Designing a minibinder against a CHAP domain

The target is a CHAP domain-containing protein from Clostridium botulinum.

Target sequence: MNKRRGLIQYRNGENEKPKVDDLLVFTDTEFGHVVIVTEVGDDYIEVIQQNMGSSSRDKFTLKYKNKKYFIGGKRSPAGWLRKANYN

Starting binder: MDLKELWKALGSAPPEELIEAAIDFIAYIFERLDDEEKAEPLMRELEELYEEFLRMLRSGRRRSRRYRGNDNVLAIYFYAKLRRERRRRRS

Co-folded model of the target and the binder:
């Protein structure tokens, strides 16, 4: 379990399911990108992200395979961050 | 280190350092967001970054490496506003 400064890091493909308020972190380009999970469905994740001066919603796939959760679709995050205490 | 310095570090981080830079930036926000005395100054800092980002877009200076990842602050700004509103409704 990677806990730094009150945030827990989960890797994509880990056995912990993403939750609302998790932050997906993308490292697949030179431009870092972080989006916020607003809804978790059985086979999808909805997020809020910035789109040129306005917020927008977006969807990613959520797959459960071999007891592990994978977020994918148009992009795959490296993982997600979660606040250790929801106070 | 303040929020502006953390934002600049995130925007200039090489790919191998992006997750750690993101943790630092996000942790600063979450440490303050759930305490109303700390949340108000935090929202001021976020709004200043948001306005600075908008000025950069209008000036056409968004091509520099310093502006990589700048969209992250806007997503976080809107999320922070939403989370404060949800907390206020629960109380």
């Amino acid at each position: 379990m990677n806990k730094r400064r009150g945030l827990i890091q989960y890797r994509n493909g880990e056995n912990e399911k993403p939750k609302v308020d998790d932050l997906l972190v993308f490292t697949d380009t030179e431009f870092g990108h972080v989006v916020i999970v607003t809804e978790v469905g059985d086979d999808y994740i909805e997020v809020i992200q910035q789109n040129m001066g306005s917020s927008s919603r977006d969807k990613f796939t959520l797959k459960y395979k071999n007891k592990k959760y994978f977020i994918g679709g148009k992009r795959s995050p490296a993982g997600w961050l979660r606040k250790a205490n929801y106070n | 280190m303040d929020l502006k310095e953390l934002w600049k570090a995130l925007g200039s981080a090489p790919p191998e350092e992006l997750i750690e830079a993101a943790i630092d930036f996000i942790a600063y926000i979450f440490e303050r967001l759930d305490d109303e005395e700390k949340a108000e100054p935090l929202m001021r800092e976020l709004e200043e970054l948001y306005e600075e980002f908008l000025r950069m877009l209008r000036s056409g200076r968004r091509r520099s490496r310093r502006y990589r990842g700048n969209d992250n602050v806007l997503a976080i700004y809107f999320y922070a506003k939403l989370r404060r509103e949800r907390r206020r409704r629960r109380s």

Every structure and binding outcome here is a prediction, with no experimental measurement behind it.

1. The starting design is the current lead and has no reliable pose on the target, so its contacts are unknown. How does D24E, in binder helix 2, change predicted affinity? Result: Predicted affinity holds roughly steady. The longer acid leaves the pose unresolved.

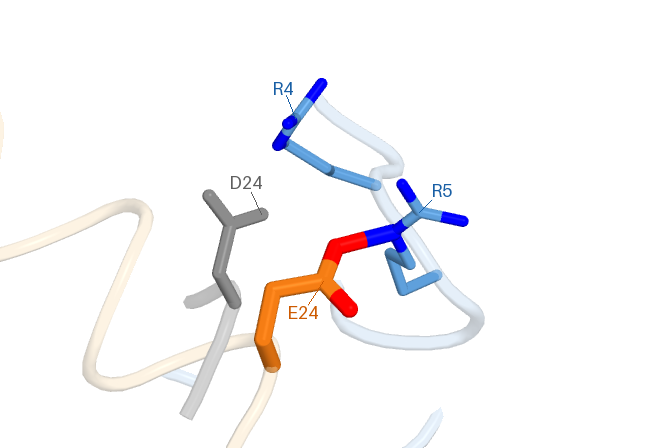
D24E beside target R4 and R5, with the old side chain gray, the new one orange and target residues blue. Only one of the repeated predictions is pictured each time, with dashes for its possible hydrogen bonds; the text counts only contacts that most of the models share.

2. Is N72V/Y79S/R83K, all in binder helix 4, likely to harm binding? Result: Yes, it is likely harmful. The candidate removes an amide and an aromatic ring while keeping a positive charge, but with no dependable pose, the cause is unclear.

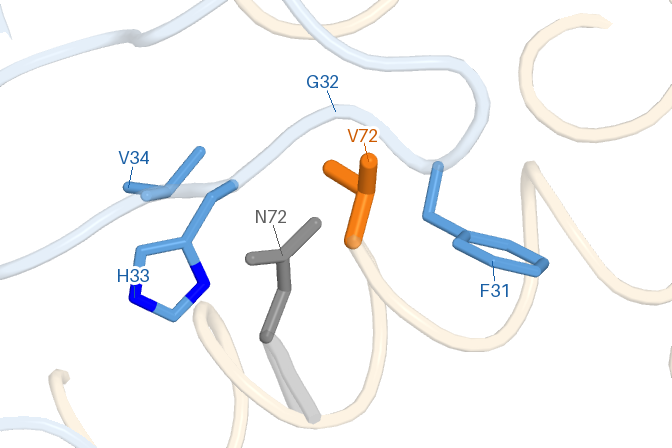
N72V with target F31, G32, H33 and V34.

3. Is binding impaired by R89A, near the end of binder helix 4? Result: No, it is predicted to be preserved. Placement stays uncertain, and this arginine seems dispensable.

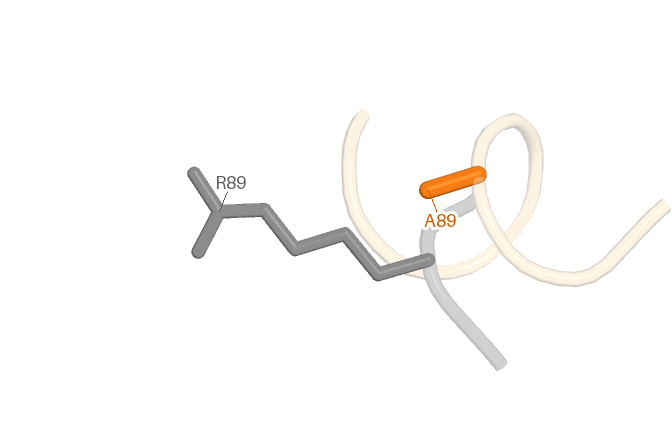
R89A, with no target residue near enough to draw.

4. How does the Y79R candidate, altered in helix 4, bind compared with the current lead? Result: It is predicted to bind more weakly. No trustworthy contacts explain this, but both candidates lacking this tyrosine fare worse, suggesting that its ring is useful.

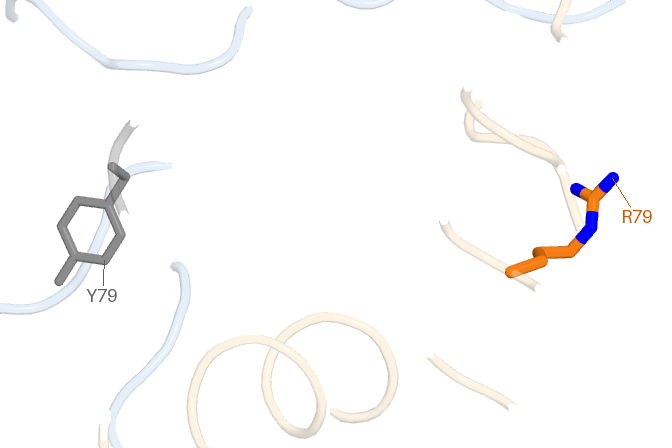
Y79R, with the old binder overlaid on the new pose and no target residue within drawing range.

5. What does I23L/F78L, in binder helices 2 and 4, do to complex formation? Result: Complex formation is predicted to be disfavored. Both sites stay hydrophobic, so shape may matter, though there is no firm pose and neither substitution is tested alone.

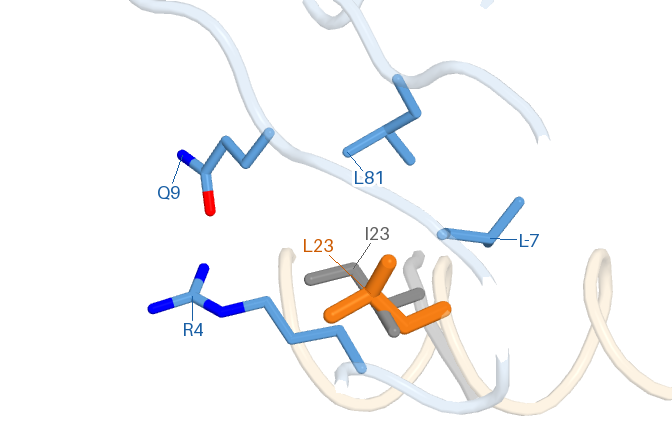
I23L among target R4, L7, Q9 and L81.

6. Is I26V/A27R, in binder helix 2, harmful or helpful? Result: Neither, according to the prediction. Shortening one side chain while lengthening and charging its neighbor still yields no settled pose.

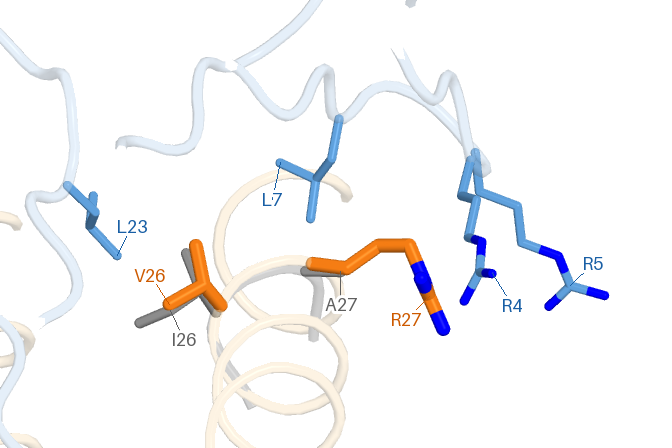
I26V/A27R with target R4, R5, L7 and L23.

7. How does predicted affinity respond to L57F, in binder helix 3? Result: It stays about level. The aromatic ring keeps the site hydrophobic, and the binder's placement remains in doubt.

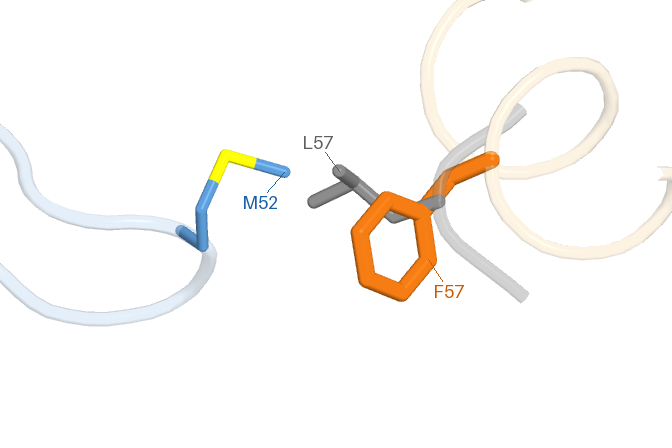
L57F next to target M52.

8. Is R83M, which removes a positive charge from binder helix 4, likely to be harmful? Result: No, it is likely beneficial, and this candidate becomes the current lead. A credible pose appears, with binder M83 resting against target D21 and Y86. A neutral, flexible side chain may suit this spot because the target's own K83 is nearby and could repel arginine.

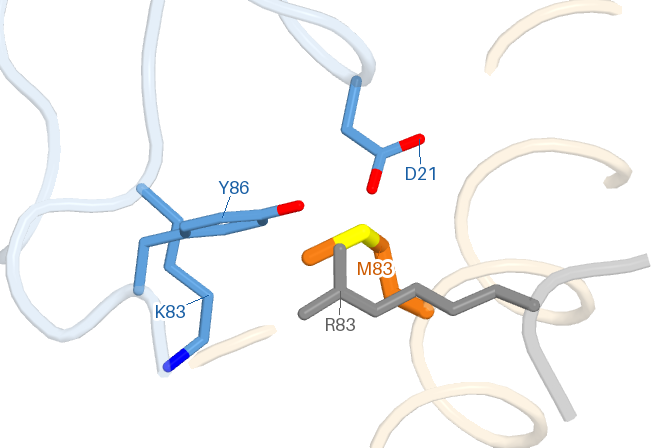
R83M with target D21, K83 and Y86.

9. In the current lead, the binder's loop residue D34 forms a salt bridge with target K83, and its helix 4 residue R86 forms one with target D21. Binder D71, also in a loop, lies against target Q50 and N51 and hydrogen-bonds to the M52 backbone. Is binding impaired by D34K/D71L/R86N? Result: Yes, it is predicted to be severely impaired. The pose is no longer reliable. Charge reversal, a lost hydrogen bond and a lost salt bridge are all plausible causes that cannot be separated here.

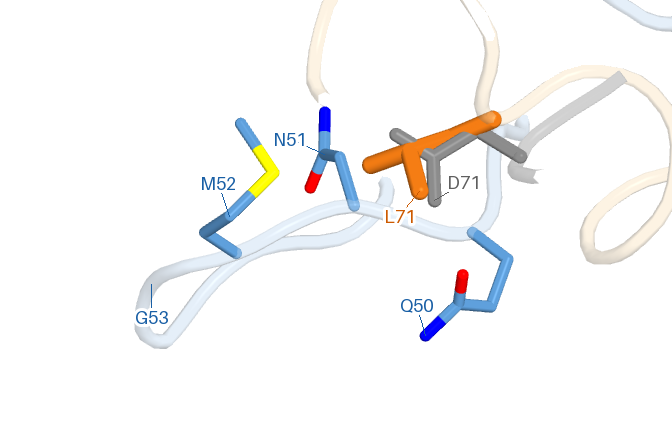
D71L with target Q50, N51, M52 and G53.

10. Binder A13, in the loop before helix 2, just grazes target F31. How does the A13L candidate bind relative to the current lead? Result: It is predicted to bind far more weakly, with no dependable pose. The loop may not accommodate a larger side chain, although so light a contact explains little.

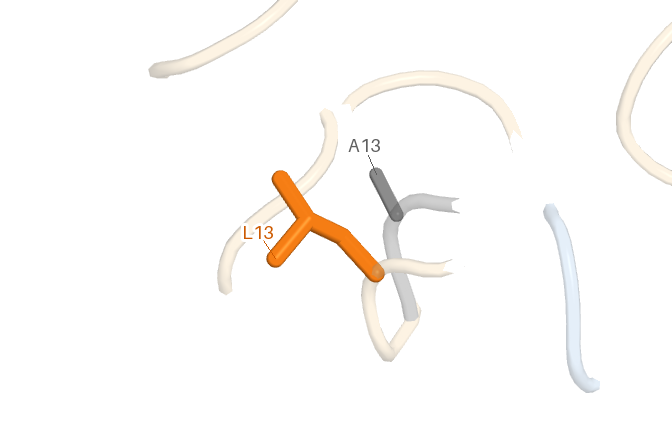
A13L, with no target residue close enough to show.

11. Besides A13 brushing target F31, the binder has L82, in helix 4, lightly touching target D21. What does A13N/L82K do to complex formation? Result: It is predicted to be strongly disfavored, and the pose again becomes uncertain. Both larger replacements for A13 accompany a steep drop, which fits a size limit, but the lysine could also be responsible.

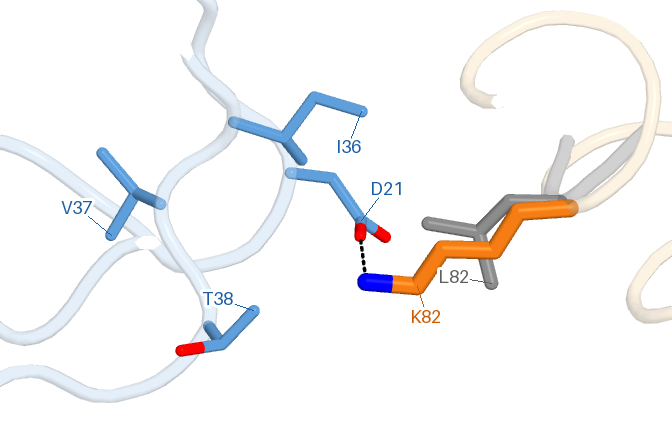
L82K near target D21, I36, V37 and T38.

12. Binder A27, in helix 2, sits against target R5. Is A27G harmful or helpful? Result: Helpful, the prediction suggests, and the current lead now carries R83M and A27G. The glycine only skims target R5 and L7. Binder D24 gains a backbone hydrogen bond with target R5, while binder Y79 stops packing against target D21. Losing the methyl may let helix 2 settle better, though the neutral outcome of I26V/A27R, before any pose was established, argues against a simple size rule.

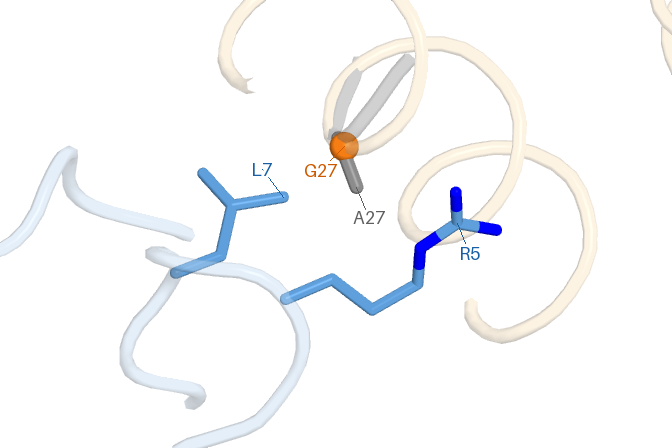
A27G beside target R5 and L7.

13. Binder L54, in helix 3, makes no lasting contact with the target. How does L54V change predicted affinity? Result: Predicted affinity holds about steady. Valine makes no stable contact either, which probably explains the tolerance.

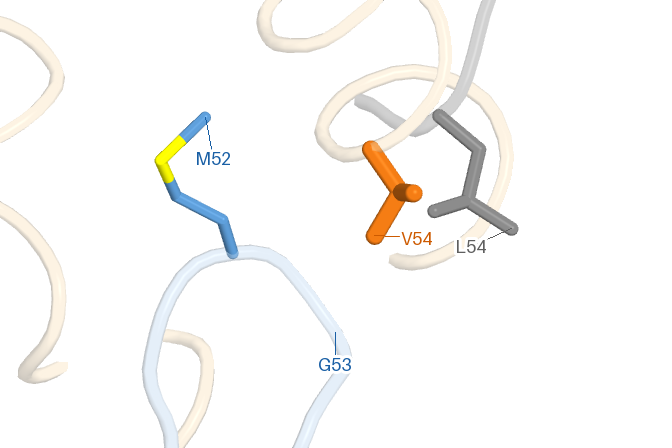
L54V with target M52 and G53.

14. The binder's loop residue R65 leans on target F31, and A75, in helix 4, brushes target V34, I36 and Q50. Is R65F/A75L likely to harm binding? Result: No, it is likely neutral, so the current lead stands. F65 has no steady target contact, while L75 packs against target V34, V35, I36 and Q50. The gain and loss may cancel, or both may matter little.

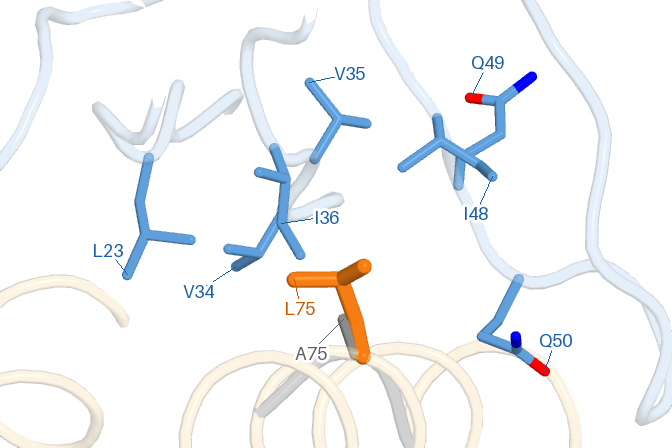
A75L among target residues including V34, V35, I36 and Q50.

15. Binder L57, in helix 3, makes glancing contact with target M52. Is binding impaired by L57K? Result: Yes, it is predicted to be greatly impaired. The lysine does pack against M52, and binder E20 gains a backbone hydrogen bond with target R4, as D34 gains a salt bridge with target K83. However, binder P15, L18 and D71 lose their packing on target T27, V34 and N51, respectively. Since phenylalanine was tolerated earlier, the likely problem is charge at a hydrophobic site, which may shift the binder.

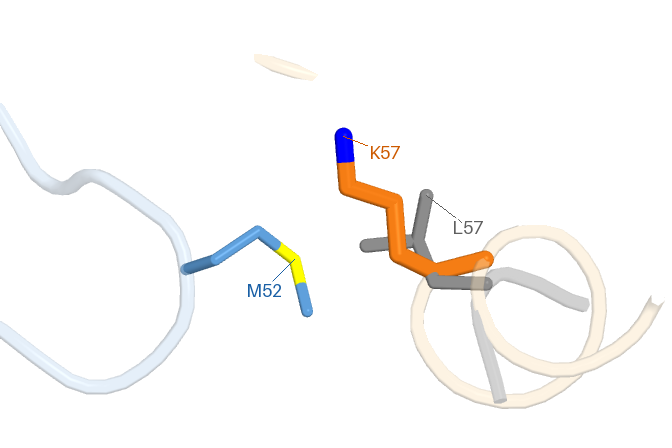
L57K near target M52, with the old binder overlaid on the new pose.

16. In binder helix 2, P15 rests on target T27 and E30, and I19 on target Q9 and V25. How does the P15A/I19T candidate bind compared with the current lead? Result: It is predicted to bind more tightly, and both substitutions carry forward. A15 packs against target T27 and F31 and makes a backbone-to-backbone hydrogen bond with target E30, while T19 only grazes target Q9, V25 and L81. Binder L18 gains contact with target H33, and D71 a hydrogen bond to the target G53 backbone. Binder I26 leaves target L23, and the hydrogen bonds from D24 to target R5 and Y79 to target D21 disappear. Alanine has the backbone NH that proline lacks, which may explain the gain, but neither substitution is isolated.

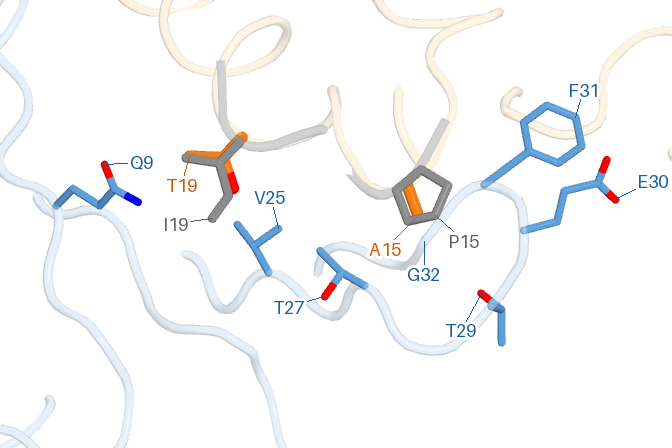
P15A/I19T with target Q9, V25, T27, E30 and F31.

17. In binder helix 2, E20 forms a salt bridge with target R4, and F30 lies against target L7 and K83. L82, in helix 4, lightly touches target D21 and I36. What does E20D/F30N/L82I do to complex formation? Result: Complex formation is predicted to be favored, and all three substitutions join the current lead. D20 keeps the salt bridge, N30 retains contact with target K83, and I82 packs against target I36. Binder D34 gains a salt bridge with target K83, while M83 loses contact with that lysine and D71 loses its bond to target G53. A more polar setting for the lysine or a closer fit at I36 could help, but the credit cannot be divided.

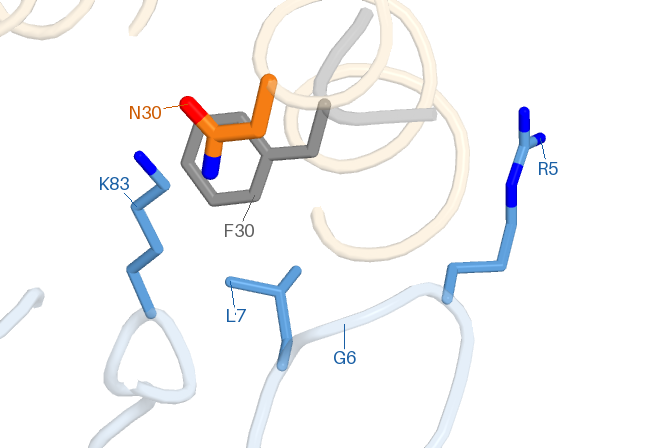
F30N with target R5, G6, L7 and K83.

The best design carries P15A/I19T/E20D/A27G/F30N/L82I/R83M. It has a confidently modelled interface and is predicted to bind far better than the start.

Final binder: MDLKELWKALGSAPAEELTDAAIDFIGYINERLDDEEKAEPLMRELEELYEEFLRMLRSGRRRSRRYRGNDNVLAIYFYAKIMRERRRRRS

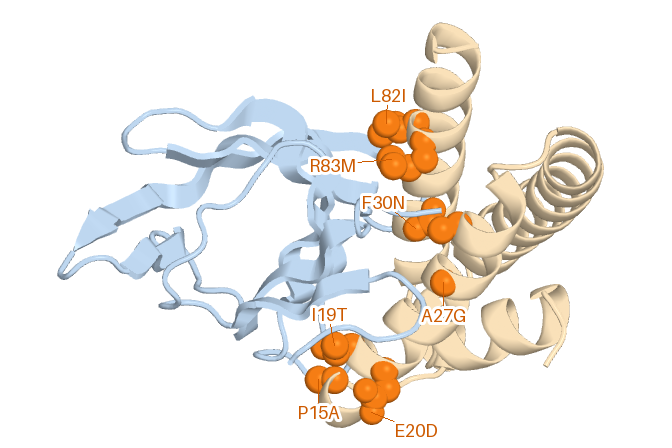
The final complex, with the target pale blue, the binder pale orange and side chains that differ from the start as orange spheres.

The predictions favor a binder that lays hydrophobic side chains from helices 2 and 4 across the target's strands. Binder L18 covers target V25, H33 and V34, while I23 and I26 meet target L7. Binder L74 and F78 lie on target Q50, A75 on V34, and Y79 and I82 on I36. In helix 3, binder L57 rests on target M52.

Around this packing, the models favor complementary charges: binder D20, E31 and D34 pair with target R4, R5 and K83, respectively, and binder R86 with target D21. Hydrogen bonds to the target backbone come from binder A15 at E30, D71 at M52, and N72 at F31 and V34. Binder R32 remains close to the like-charged target R5, an untested possible weakness.

The clearest individual preferences are neutral methionine at binder position 83 and glycine at 27. The predictions weigh against enlarging binder A13, putting positive charge at 57, replacing Y79, or giving up D34, D71 and R86 together.